Designing a minibinder for a SiaC family protein

The target is a SiaC family regulatory phosphoprotein domain-containing protein from Reichenbachiella, possibly just one domain of it. The site is an exposed strand edge, together with nearby loops and a helix.

Target sequence: MERKKKSPHVTTLLYKERISKKSKLKIYPSRITPYVLIDPEKELFLMKGKSSPEDTVKFYNLIFLGLKHYPLTGKNRLSVHLSLTYFNSSSAKCLFDLMKIFKQIKAYGLEVKVSWYYEVDDEDMLEAGEDYSAISGIPFHFVELDIIGKAAVL

The 76-residue starting binder: QYYYNLLTVDKYIDDDGNTIYAWIYKMGESEDVAKNPLYESSGKVKTKEEAIAELREVVPFDSLFENMTKAILAFN

Structure prediction before any mutation:
Amino acid sequence: MERKKKSPHVTTLLYKERISKKSKLKIYPSRITPYVLIDPEKELFLMKGKSSPEDTVKFYNLIFLGLKHYPLTGKNRLSVHLSLTYFNSSSAKCLFDLMKIFKQIKAYGLEVKVSWYYEVDDEDMLEAGEDYSAISGIPFHFVELDIIGKAAVL
Amino acid sequence: QYYYNLLTVDKYIDDDGNTIYAWIYKMGESEDVAKNPLYESSGKVKTKEEAIAELREVVPFDSLFENMTKAILAFN
Repeated sequence: MERKKKSPHVTTLLYKERISKKSKLKIYPSRITPYVLIDPEKELFLMKGKSSPEDTVKFYNLIFLGLKHYPLTGKNRLSVHLSLTYFNSSSAKCLFDLMKIFKQIKAYGLEVKVSWYYEVDDEDMLEAGEDYSAISGIPFHFVELDIIGKAAVL
Repeated sequence: QYYYNLLTVDKYIDDDGNTIYAWIYKMGESEDVAKNPLYESSGKVKTKEEAIAELREVVPFDSLFENMTKAILAFN
């Protein structure tokens, strides 16, 4: 008679998201993972917050999959905004791979503009941005954040 | 071209009498996403609210998240 006491509640959703200029991929932030937005309609890649995922490769593979399908046809552009307050060493390796993807998109012929945000007096974050600019071959725009006003950005 | 998504939430009572919400999320580029996902994540939690919160962090499409949230809230 155990069958009647266990009412299995299983929901399975099969969902197809059409890959188009209108579709976007969004990852909401957590205490240890950044907000990520890939929005082809706005020609926008945004990453904001802290990057210390428990499984870094798993987290970043979702981002790489989203960028794999970024529209490369026509005269599309990509504006990249990287506003990380902290990232651990495993994230640094995945960010290296992310920079190689931006390099590939640029090599395909798209205009790629990268803005790297850093807090005032955070010399380590500024230096990291300079290193990733060199890796990507893209001159970054470095944007200094006022500590008093950073919570209101967005 | 589509992102193919398979999201399952299973509510059950474990051997110790705990209510468990176990979820599995898979995403890929083809209909065989169940067998060959390009992205996979899973979790086990004890409450509806915890399940919804974990899914908020991994499910990248709002329509999928909202529909699963409704389904989870409807569990008895």

The binder's first strand pairs with the target's backbone, while its loop around position 60 and its second helix lie alongside. All structures and binding effects here are computed, so however reasonable they look, they remain unmeasured predictions.

Each variant is made from the best design so far, the incumbent, and replaces it only by ranking better. Mutations are always in the binder.

1. What does N5Y do? Binder N5, in the first strand, pairs with target Y15, rests against it and makes an additional hydrogen bond to its backbone. Result: the variant ranks far worse, with no reliable binding pose. A bulky ring probably cannot replace the small amide beside the paired backbones.

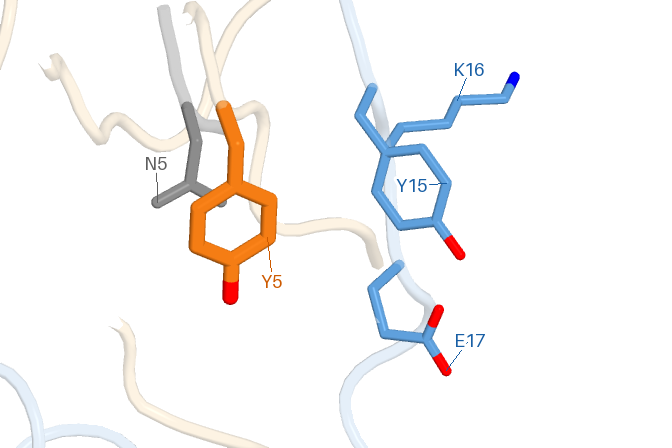
N5Y near target Y15, K16 and E17, with the old side chain gray, the new one orange and target residues blue. Throughout, dashed lines are the polar contacts of just the one model drawn; some don't hold up in repeat predictions, and the text doesn't count them.

2. How does M68V fare? In the second helix, M68 lies against target T11 and L13. Result: it ranks worse. Valine only grazes target Y15, and binder Q1 loses its hold on target I19. The short, branched side chain likely lacks methionine's reach.

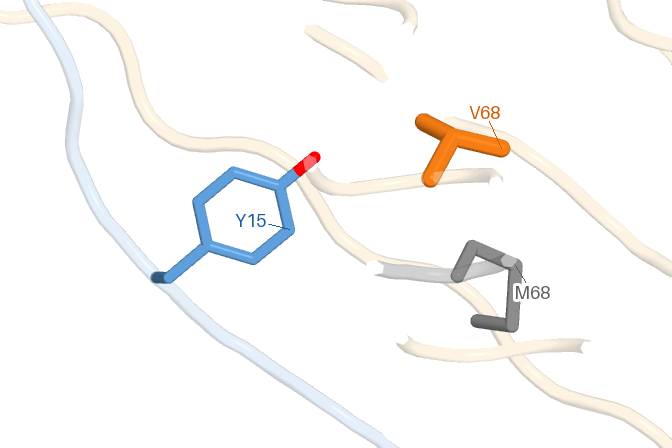
M68V near target Y15, with the old binder laid onto the new pose.

3. What about F61L? The loop residue F61 contacts target Y15 and E17. Result: a worse ranking. The binder shifts along the target strand, and leucine meets target I19 and S23, perhaps offering too little surface there.

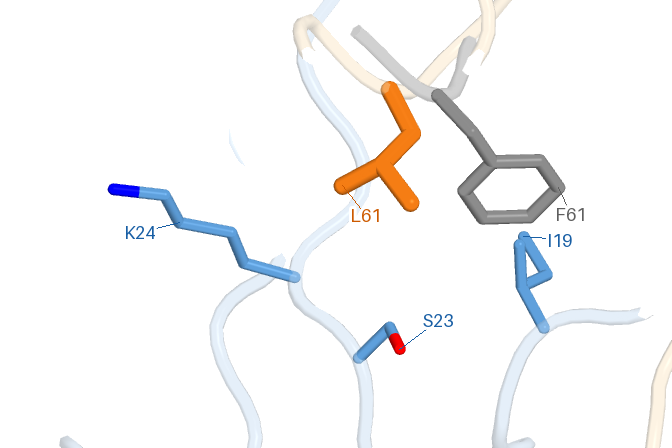
F61L near target I19, S23 and K24, with the old binder laid onto the new pose.

4. What happens with L7S and D10G together? In the first strand, L7 pairs with target L13 and D10 touches target V10. Result: the pair ranks far worse, and its placement is uncertain. Smaller, more flexible residues may loosen the strand, though neither mutation is tested alone.

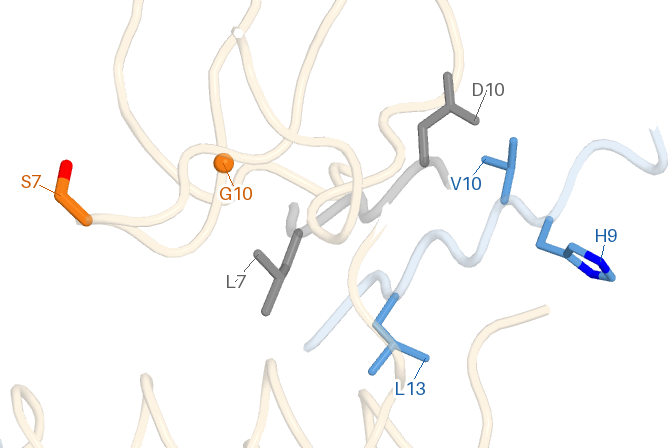
L7S and D10G laid onto the earlier pose, near target H9, V10 and L13.

5. And F61D with M68L? F61 sits on target Y15 and E17, and M68 on target T11 and L13. Result: this variant ranks far worse, without a convincing pose. Aspartate near target E17 could be repelled, but leucine may share the blame.

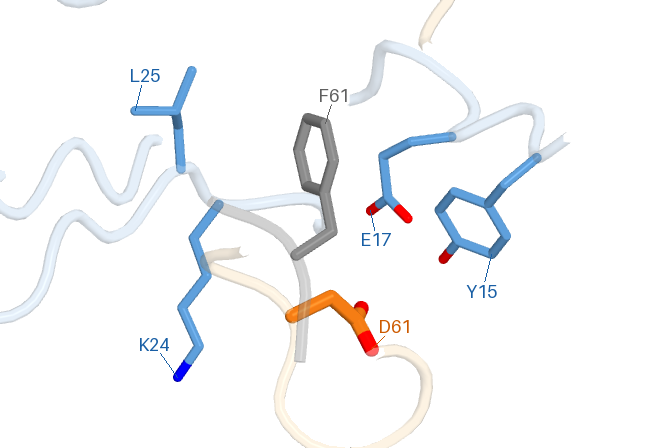
F61D laid onto the earlier pose, near target Y15, E17, K24 and L25.

6. How do F61Y and L64Y combine? F61 touches target Y15 and E17, while L64, in the second helix, contacts target L13 and Y15. Result: together they rank far worse. Y61 reaches target I19, S23 and K24, Y64 meets target Y15 and E17, and binder N5 loses a hydrogen bond. The added bulk may strain the strand pairing.

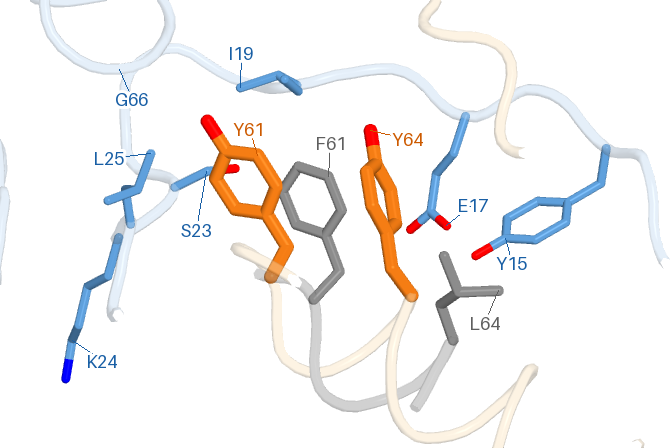
F61Y and L64Y near target Y15, E17, I19, S23, K24 and L25.

7. What comes of K11Y? K11, late in the first strand, pairs with and leans on target H9. Result: the variant ranks far worse and has no dependable pose. The old contacts do not reveal why.

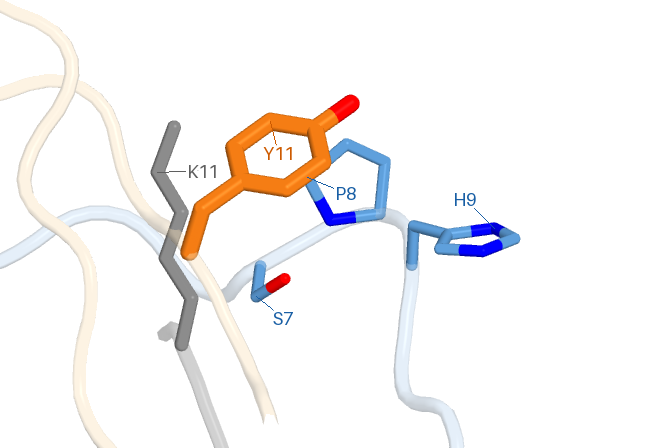
K11Y near target S7, P8 and H9.

8. What does F61Y do alone? F61 still rests on target Y15 and E17. Result: it ranks better and becomes the incumbent. Y61 nestles among target I19, S23, K24 and L25, and the strand pairing slides two residues, taking binder Q1 from target I19 to K21. F61L slides similarly without benefit, so tyrosine's fuller fit probably matters. This also implicates L64Y in variant 6.

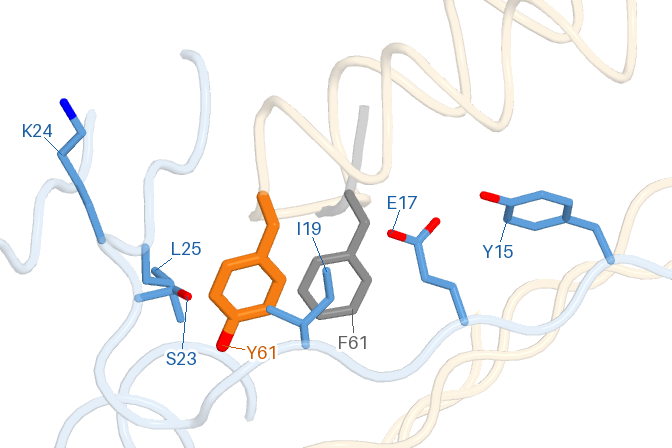
F61Y near target Y15, E17, I19, S23, K24 and L25.

9. How does V59Y compare? The loop residue V59 makes only glancing contact with target K26. Result: it ranks far worse, with no trustworthy pose. So slight a contact explains little, but a large ring might distort the loop carrying Y61.

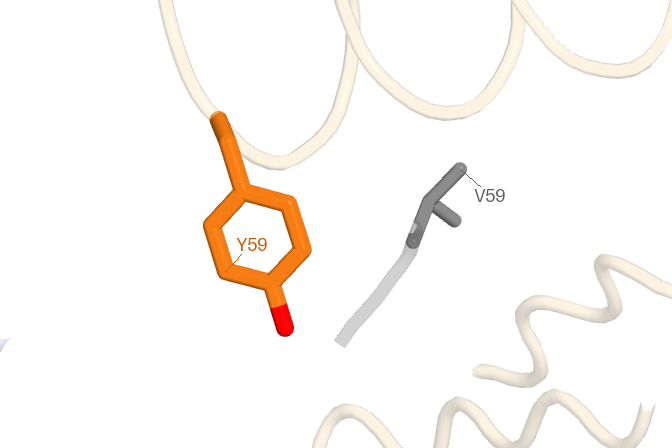
V59Y laid onto the earlier pose, with no target residue close enough to draw.

10. What about Y3W with D62E? First-strand Y3 pairs with target I19, contacts target K21, L65 and H69, and hydrogen-bonds to the L65 backbone. D62, in the second helix, forms a salt bridge with target K26. Result: the pair ranks better, and both mutations carry forward. W3 keeps the pairing and packing but drops the bond to L65, while E62 trades the salt bridge for packing and a hydrogen bond with target Y28. The broader ring, the longer acid or both could be responsible.

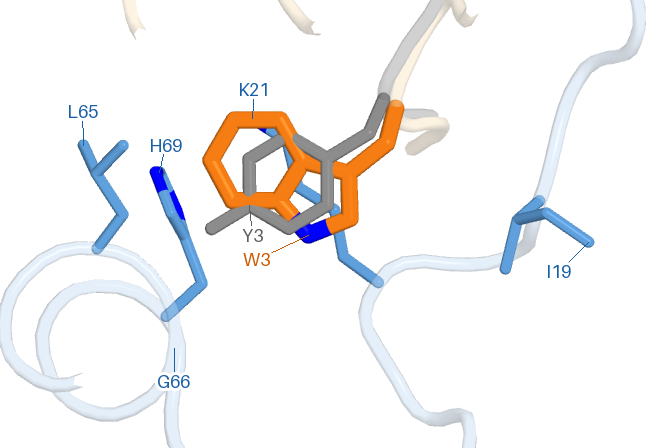
Y3W near target I19, K21, L65, G66 and H69.

11. What follows from Y61H? Y61 lies among target I19, S23, K24 and L25. Result: the ranking is far worse. Histidine keeps I19 and hydrogen-bonds to the K24 backbone, but loses the remaining packing. Its smaller ring seems to underfill the space.

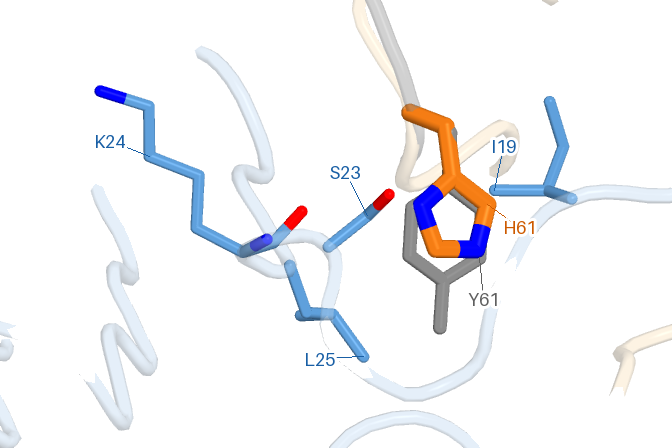
Y61H near target I19, S23, K24 and L25.

12. And Y61M? This replaces the same ring, set between target I19 and L25. Result: methionine ranks far worse, leaving the pose unresolved. Hydrophobicity alone appears insufficient here.

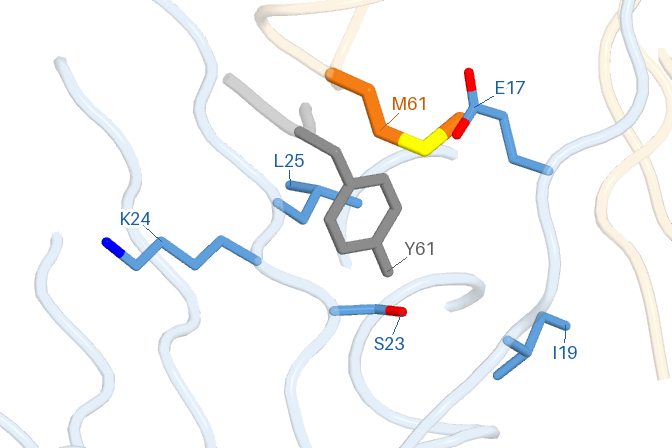
Y61M near target E17, I19, S23, K24 and L25.

13. How does L64D fare? In the current pose, L64 lies against target E17 and I19. Result: it ranks worse. Aspartate hydrogen-bonds to target Y15, but binder N5 and N67 each lose a hydrogen bond to target E17. Lost nonpolar packing and neighboring negative charges are plausible causes.

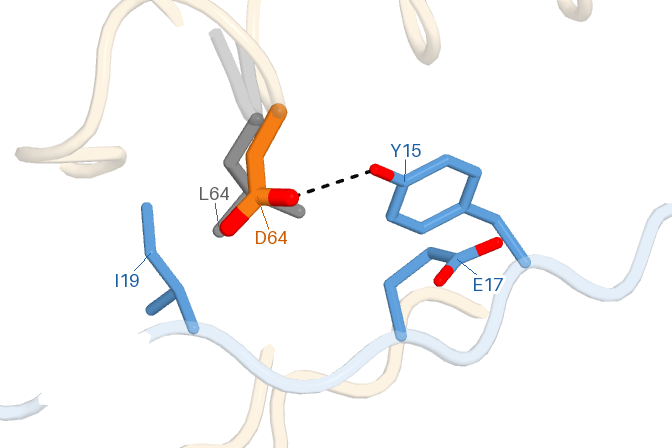
L64D near target Y15, E17 and I19.

14. What does L38K do? From the third strand, L38 contacts target L65 and hydrogen-bonds through its backbone to target N61. Result: the variant ranks far worse, and no credible pose emerges. A charge likely suits this hydrophobic patch of helix poorly.

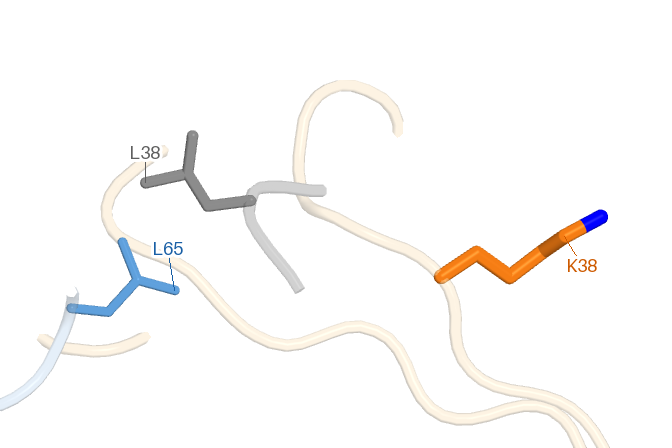
L38K laid onto the earlier pose, near target L65.

15. What happens with D10H and P60G? D10 touches target V10 and hydrogen-bonds to target T12. The loop residue P60 pairs with target K26 and rests on target L25 and L62. Result: they rank far worse. H10 keeps the T12 bond and G60 the backbone pairing, but proline's packing vanishes, as do contacts from binder L38, Y39 and S41 to the target helix. A looser loop is a possible cause, although the mutations are not separated.

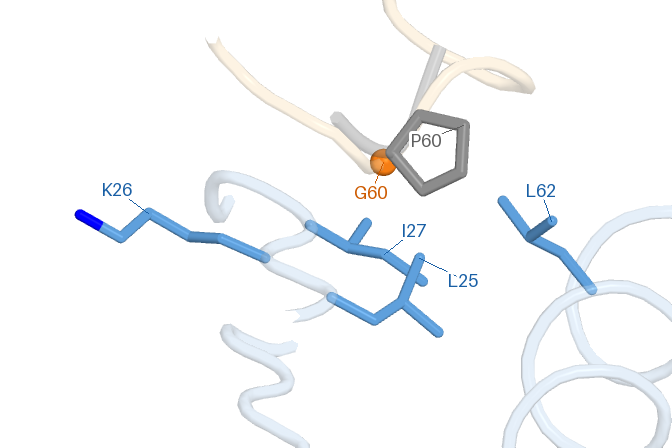
P60G near target L25, K26, I27 and L62.

16. How about E62F? E62 lies against target Y28 and hydrogen-bonds to it. Result: phenylalanine ranks far worse, with the binder's position in doubt. Both acids tried here make polar contacts that this ring cannot, which may explain the drop.

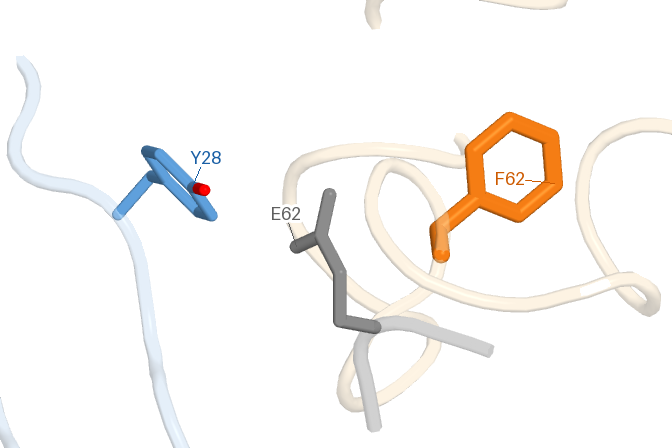
E62F laid onto the earlier pose, near target Y28.

17. What of Y4F with L64A? First-strand Y4 rests on target R18, and L64 on target E17 and I19. Result: the combination ranks far worse. F4 keeps R18, whereas A64 retains only I19, and binder N5 loses a hydrogen bond to target E17. Reduced packing at 64 is a reasonable suspect, but the missing hydroxyl at 4 could also matter.

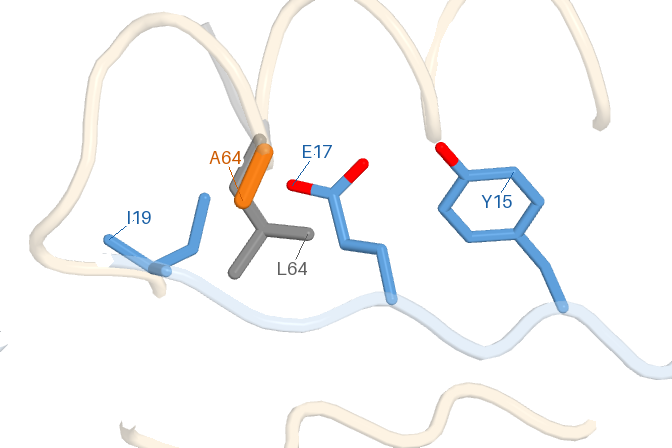
L64A near target Y15, E17 and I19.

18. What does Q1D do? At the binder's N terminus, Q1 pairs with the backbone of target K21. Result: this variant ranks better and takes over as incumbent. D1 keeps the pairing and also lies against K21. Its negative charge may complement the lysine, though D1 forms no modelled salt bridge.

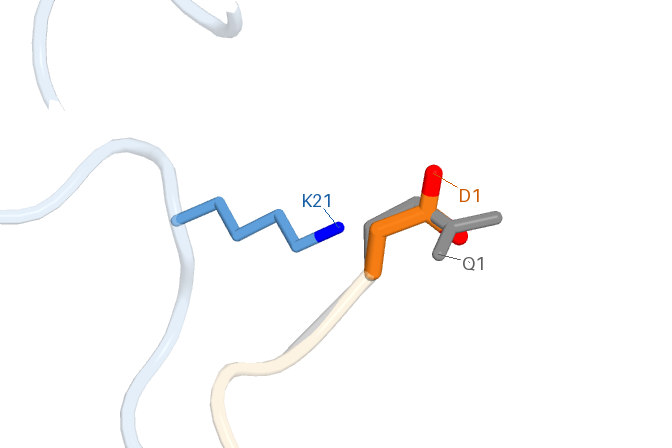
Q1D near target K21.

The best design overall carries Q1D, Y3W, F61Y and D62E. It ranks far better than the start, and its interface is predicted with confidence.

Final sequence: DYWYNLLTVDKYIDDDGNTIYAWIYKMGESEDVAKNPLYESSGKVKTKEEAIAELREVVPYESLFENMTKAILAFN

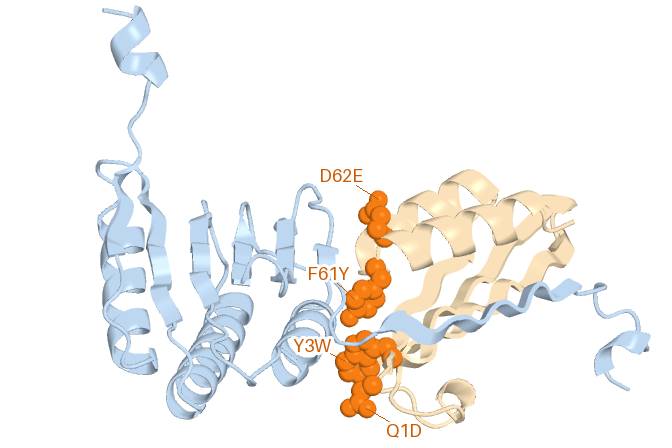
The final complex, with the target pale blue, the binder pale orange and side chains changed from the start as orange spheres.

What does this target want? The predictions favor an extended strand, with the odd-numbered binder positions from 1 to 11 pairing along target K21 to T11. They favor aspartate at 1, a large aromatic at 3 against target L65 and H69, and asparagine at 5. Beside the strand, they favor tyrosine at 61, filling the space by target I19 and S23 through L25, and an acid at 62, with glutamate reaching target Y28. Nonpolar contacts complete the modelled interface: binder L38 on target L65, P60 on L25 and L62, L64 on I19, and M68 on Y15.

The predictions disfavor tyrosine at 5, 11, 59 and probably 64, smaller replacements for tyrosine at 61, lysine at 38, aspartate at 64, phenylalanine at 62 and valine at 68. Glycine in the pairing strand or at 60 also looks risky, though that evidence comes only from paired mutations.